User: The target is a putative HNH endonuclease from Limdunavirus, possibly just one domain of it: MIIQDFPNYSIFKDGTVVNNISGKQLKPSEDRYGYKFVGLYKNKRRFYFRVHRLLAIHFINNPQNLSYVNHKDEDKSNNSVDNLEWCTPSYNVNYGTRNIRMAQTQGHSIKAFKNGIFVGSFYSERKCARELNIDPSHVSKAVRGLQKTAGGYTFEYDI

The starting nanobody, numbered sequentially along its chain: QVQLVESGGGLVQAGDSLRLSCAASGRTSDLTAMAWFRQAPGKEREFVAAIEVFFGSTYYADSVRGRFTISKDNAKNTVNLRMNSLKSEDTAIYYCAANTSRYSFNLLDESEYNYWGQGTQVTVSS

Structures and outcomes alike are computed, so a prediction, not an assay, decides each verdict.

In the first trial, does N106F send binding up, down or flat?

Advisor: Flat, by prediction. N106 in CDR3 only grazes the target's Y33, and phenylalanine settles against it. Elsewhere the binder gains contact with target H58 but loses its hold on S90 and P89, so the changes may cancel. The starting design remains the running best.

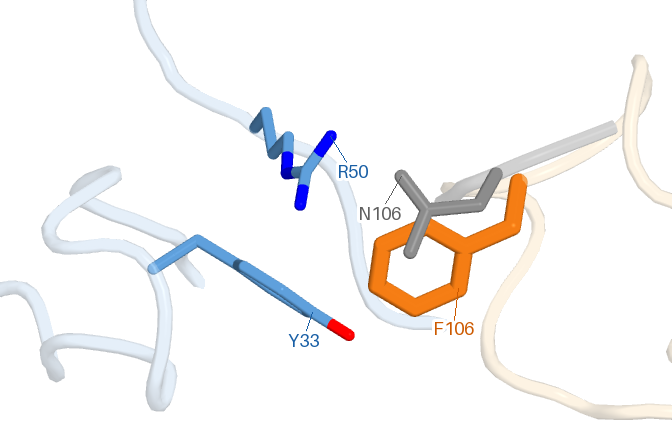
N106F near target Y33 and R50, with the old side chain gray, the new one orange and target residues blue. These views use one predicted model apiece and draw its polar contacts as dashes; a bond that most other predictions lack is treated as absent in the text.

User: Do S57Q and L107A leave the target bound more firmly than the running best does?

Advisor: Yes, more firmly, as modelled. In CDR2, the longer glutamine rests against the target's helix residue I57, which serine hardly reaches. Position 107 has no steady contact either way. Nearby, binder F54 picks up target D5 and K42, although hydrogen bonds to S67 and S90 disappear. Neither substitution can take sole credit, and both carry forward.

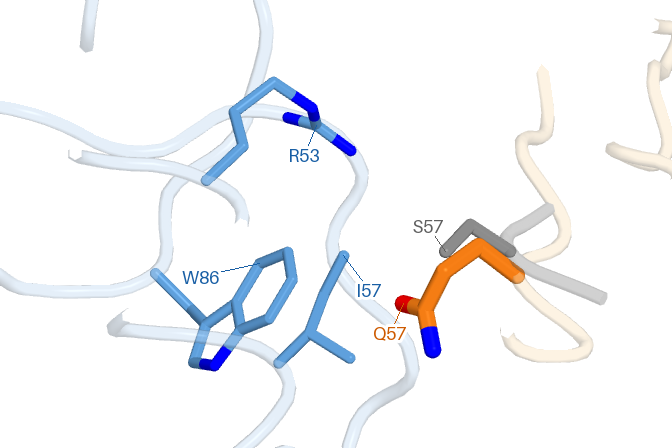
S57Q with target R53, I57 and W86.

User: What do S104L and L108V do to the strength of the complex?

Advisor: They are predicted to strengthen it. L104 in CDR3 forms a backbone-to-backbone hydrogen bond with the target's strand residue Y48, which serine only brushes. V108 keeps leucine's contact with target Y68 and adds S67. CDR2 also gains contacts with target N65 and W86, suggesting a better seated binder overall. Both substitutions join the running best.

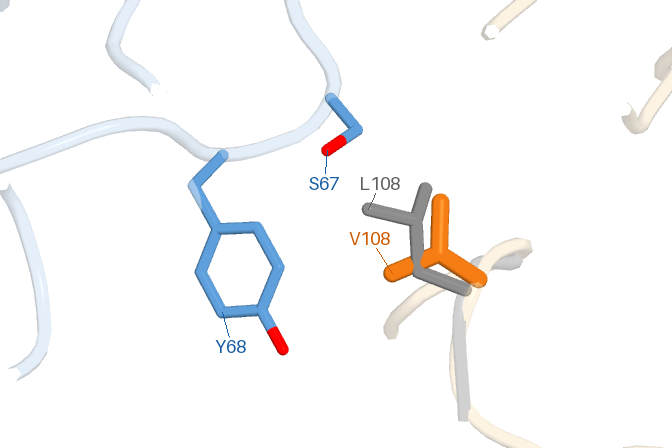
L108V beside target S67 and Y68, with the old binder overlaid on the new pose.

User: Up, down or flat for Y115I?

Advisor: Up, in the prediction. Neither residue at this CDR3 position touches the target steadily, so contacts don't explain the gain. An effect on the loop's shape is one possibility. Y115I is kept.

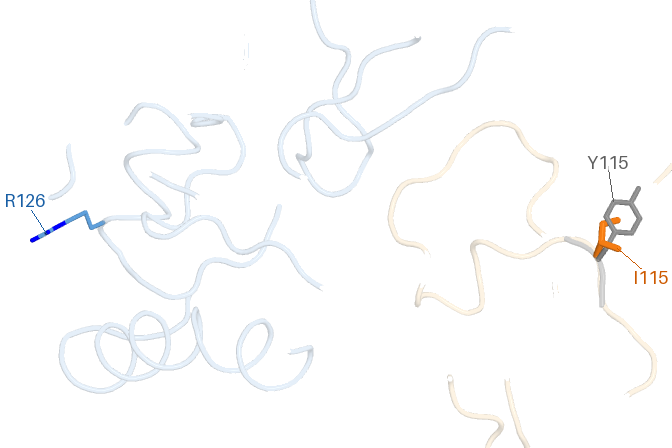
Y115I with target R126.

User: Is the target held more firmly with L104I and V108I?

Advisor: No, the model says less firmly. I108 extends to target Y68 and P89, but I104 loses both the backbone bond to Y48 and the contact with F49. Isoleucine branches close to the backbone and may disturb that pairing, though the two substitutions aren't separated here. Both are dropped.

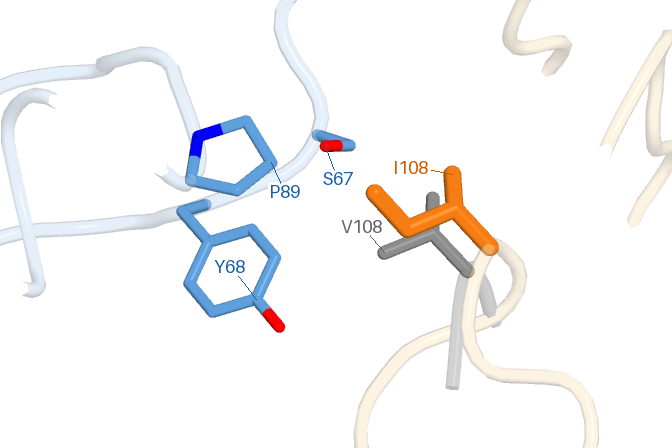
V108I with target S67, Y68 and P89.

User: How do A107L and V108L affect the strength of the complex?

Advisor: They weaken it, by prediction. These restore the original leucines: L107 skims target R53, and L108 touches Y68 as well as S67. No lost contact explains the decline, but added bulk here evidently earns nothing. A107 and V108 stay.

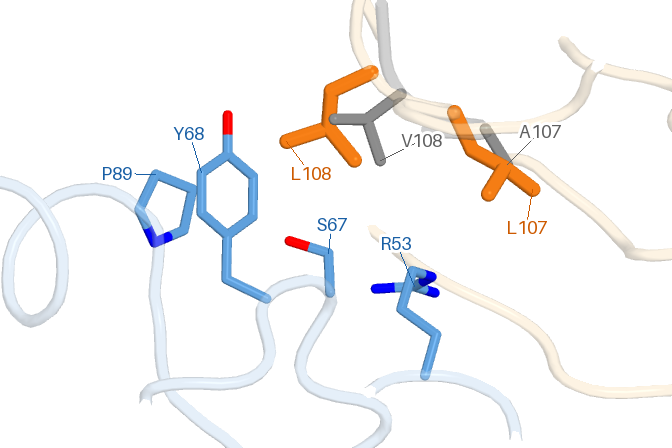
V108L and A107L near target R53, S67, Y68 and P89, with the old binder superimposed on the new pose.

User: Does Q57G move binding up, down or flat?

Advisor: Predicted binding goes down. Glycine has no side chain to lay against target I57, and binder Y59 loses target L66 too. Glutamine probably helps through its reach, and glycine may also loosen CDR2. Q57 is retained.

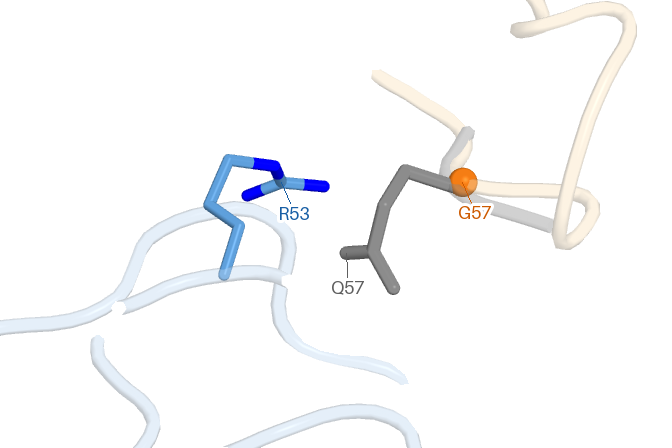
Q57G near target R53, with the old binder laid over the new pose.

User: Does Y103H give a firmer hold than the running best?

Advisor: No, a less firm one is predicted. Both rings lie against target Y48, so the contacts alone don't account for it. The smaller, more polar histidine may cover that aromatic surface less well. Y103 stays.

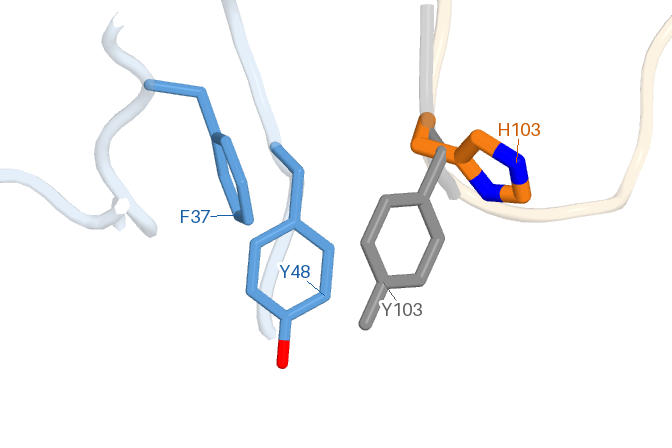
Y103H with target F37 and Y48.

User: What happens to the strength of the complex with Y103R and F105M?

Advisor: Nothing notable in the model. R103 still leans on target Y48. M105 keeps F37, Y48 and R50 while giving up D31 and F49, and binder R102 adds contact with target R46. Long, flexible side chains seem able to stand in for these CDR3 rings, at least together. The running best is unchanged.

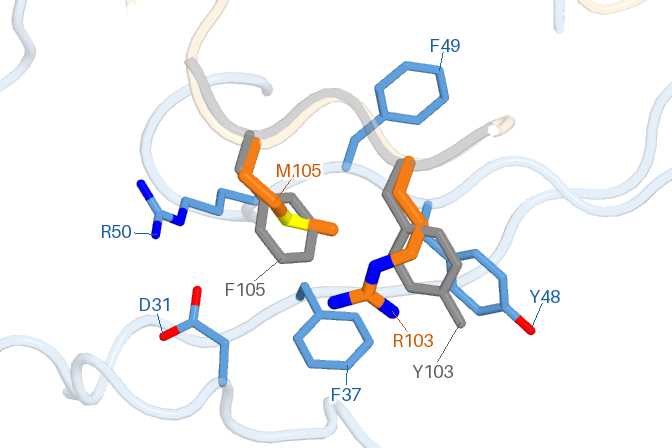
F105M and Y103R among target D31, F37, Y48, F49 and R50.

User: Up, down or flat with G56N and R102Y?

Advisor: Down, as computed. Position 56 in CDR2 only grazes target Q4 either way. Y102 preserves the backbone pairing with Y48 and leans on its ring, but loses arginine's contact with F47 and hydrogen bond to the R46 backbone. Binder L104 and F105 also leave target F49. Losing arginine is a plausible cause, though G56N may contribute. Neither is adopted.

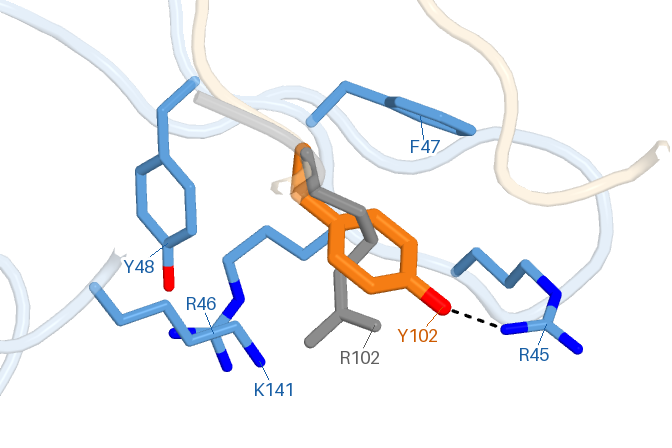
R102Y with target R45, R46, F47, Y48 and K141, the old binder overlaid on the new pose.

User: Do N106D and V108G bind the target more firmly?

Advisor: No, just as firmly, by prediction. D106 hydrogen-bonds to target Y68, which asparagine hardly touches, while G108 gives up S67. The binder's framework also gains contacts with target Q64 and N65. The gains may offset the loss, and the running best stands.

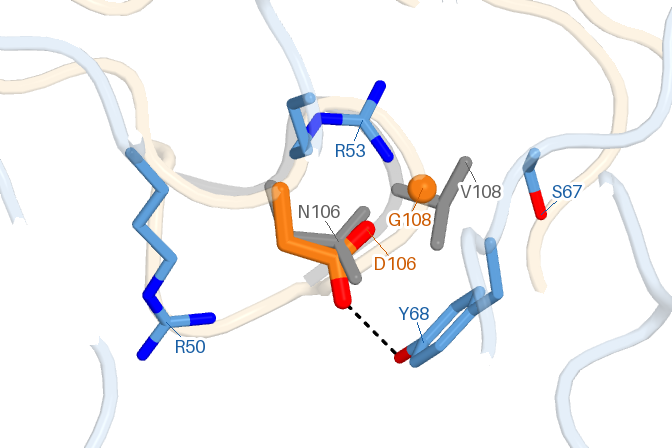
N106D and V108G near target R50, R53, S67 and Y68.

User: What does F54Y do to the strength of the complex?

Advisor: Nothing notable is predicted. F54 in CDR2 sits among target D5, F6, K42, F47 and F49. Tyrosine keeps all but F49 and adds a hydrogen bond involving the backbone at target Q4. The site appears to accept the hydroxyl without rewarding it, so F54 stays.

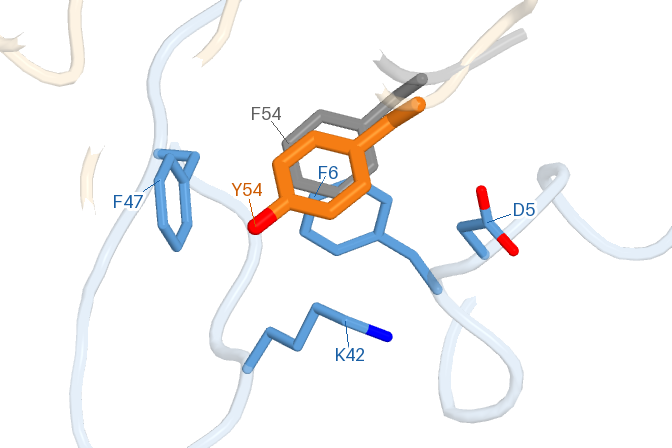
F54Y with target D5, F6, K42 and F47, the old binder superimposed on the new pose.

User: And F54Y together with L104P: up, down or flat?

Advisor: Sharply down, in the prediction. Y54 stays among the target's phenylalanines. P104 touches target F37, Y48 and R50 but loses the backbone bond to Y48, and binder Q57 shifts off target I57. Since F54Y alone is neutral, proline is the likely cause: it lacks a backbone NH and restricts the loop's shape. The pair is discarded.

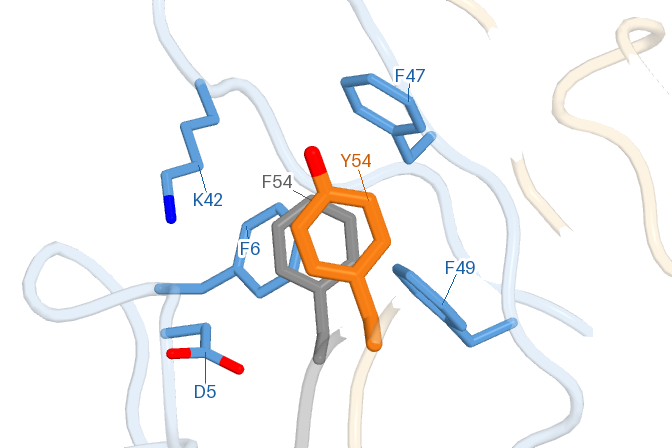
F54Y among target D5, F6, K42, F47 and F49.

User: Do E52S and L104Y leave the target more firmly bound?

Advisor: No, less firmly, as modelled. S52 in CDR2 cannot keep glutamate's salt bridge to target R53. Y104 loses the backbone bond to Y48 and the contact with F49. Either loss could explain the result, and new contacts around target Q64, N65 and Y68 don't appear to compensate. E52 and L104 remain.

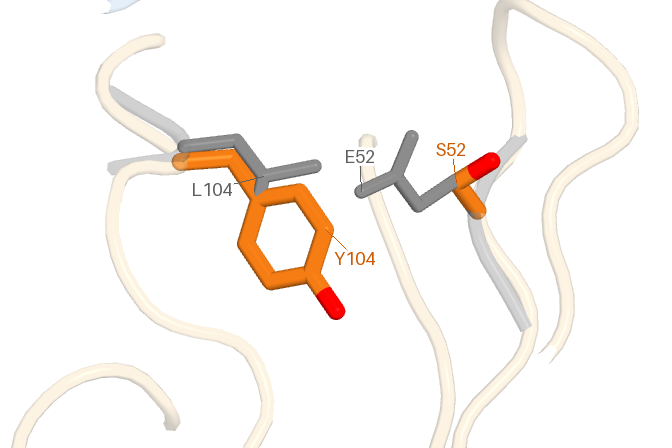
L104Y and E52S, with the old binder overlaid on the new pose and no target residue close enough to draw.

User: What do D30S and F54R do to the strength of the complex?

Advisor: They are predicted to weaken it greatly. S30 in CDR1 forfeits the salt bridge to target R45. R54 makes a new one with D5, but loses F49 and brings its positive charge close to K42. A charged group probably suits this largely aromatic patch poorly, though the blame can't be divided. Neither carries forward.

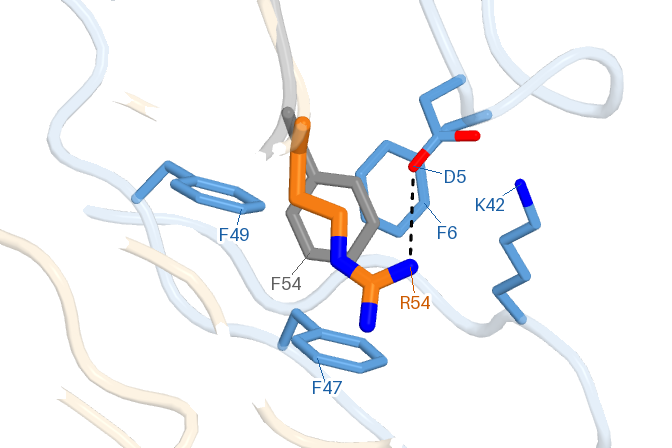
F54R with target D5, F6, K42, F47 and F49.

User: Is binding up, down or flat with S29L and D30K?

Advisor: Down, by prediction. Both original residues hold target R45, S29 through a hydrogen bond and D30 through a salt bridge. Leucine loses contact, and lysine, now sharing the arginine's charge, scarcely reaches it. R45 appears to favor polar or acidic partners, so S29 and D30 stay.

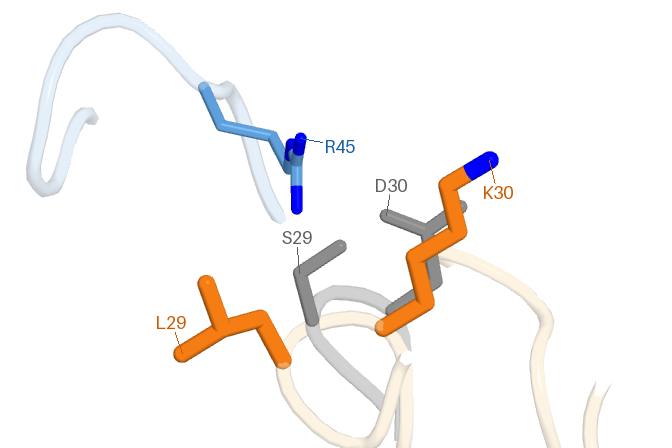
D30K and S29L near target R45, with the old binder laid over the new pose.

User: Do T32M and F54L hold the target more firmly than the running best does?

Advisor: No, far less firmly, the model says. M32 in CDR1 keeps target F47 and adds F49, which binder L104 loses. L54 still meets target F6, F47 and F49, but not D5 or K42. Leucine may be too small to replace a flat ring, or methionine may crowd the patch. Both are set aside.

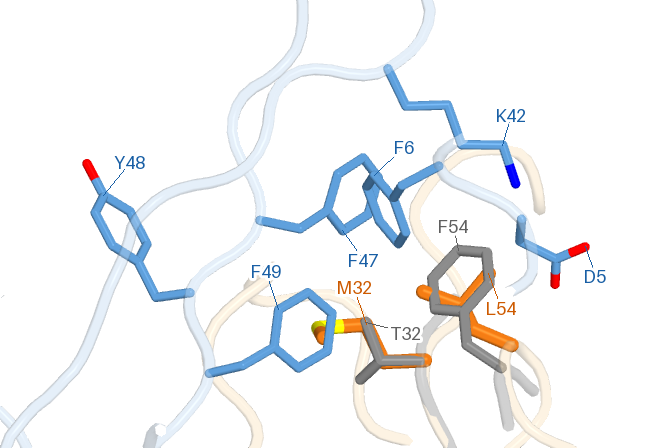
F54L and T32M with target D5, F6, K42, F47, Y48 and F49, the old binder overlaid on the new pose.

User: How does F54W affect the strength of the complex?

Advisor: It makes no notable predicted difference. Tryptophan keeps all of phenylalanine's partners and adds a backbone hydrogen bond at target Q4. As with tyrosine, an aromatic ring seems sufficient, and extra size brings no benefit. F54 stays.

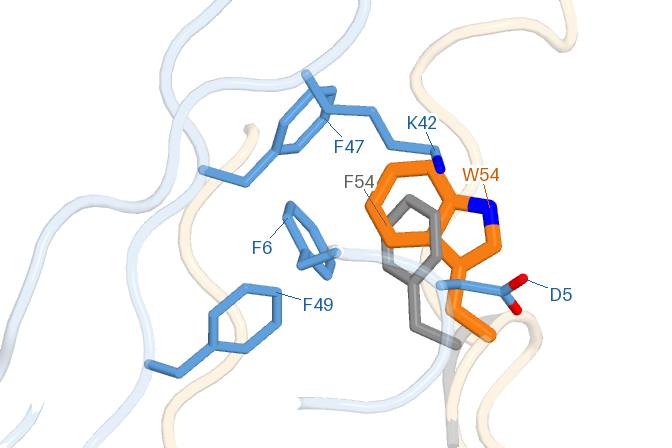
F54W among target D5, F6, K42, F47 and F49.

User: Which design comes out best overall, and what does this target want from a binder?

Advisor: The best carries S57Q, S104L, L107A, L108V and Y115I. It is predicted to bind far better than the start, with a confidently modelled interface.

Its sequence is: QVQLVESGGGLVQAGDSLRLSCAASGRTSDLTAMAWFRQAPGKEREFVAAIEVFFGQTYYADSVRGRFTISKDNAKNTVNLRMNSLKSEDTAIYYCAANTSRYLFNAVDESEYNIWGQGTQVTVSS

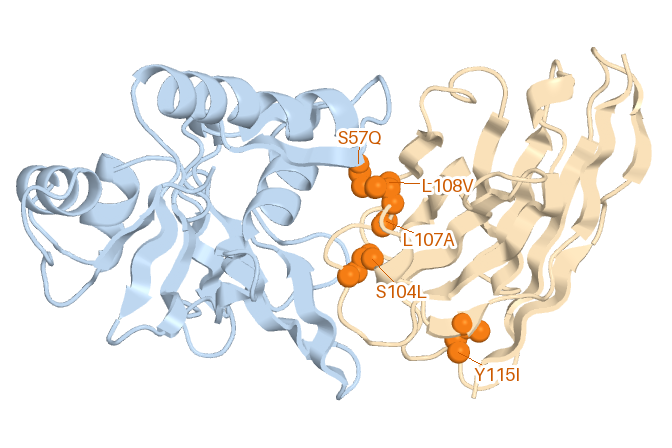
The whole final complex, with the target pale blue, the binder pale orange and side chains that differ from the start as orange spheres.

The predictions favor aromatic CDR2 residues against the target's hydrophobic patch around F6, F47 and F49. Binder position 54 accepts phenylalanine, tyrosine or tryptophan, while the designs with arginine or leucine there fare far worse, each alongside another substitution. Binder F55 and Y59 make broad contacts but are untested. Position 57 does better with glutamine, which reaches target I57, than with glycine.

In CDR3, they favor backbone pairing with target Y48 through R102 and L104. Every design that replaces L104 loses its bond and declines, with proline the clearest thing to avoid. Positions 103 and 105 suit large side chains, either tyrosine and phenylalanine or arginine and methionine, but 103 does not suit histidine. Positions 107 and 108 gain nothing from added bulk, and I115 is favored for reasons the contacts don't reveal.

Finally, the predictions favor keeping partners for the target's arginines: binder S29 and D30 for R45, and E52 for R53. Designs that give these up all fare worse, though none tests a single loss alone.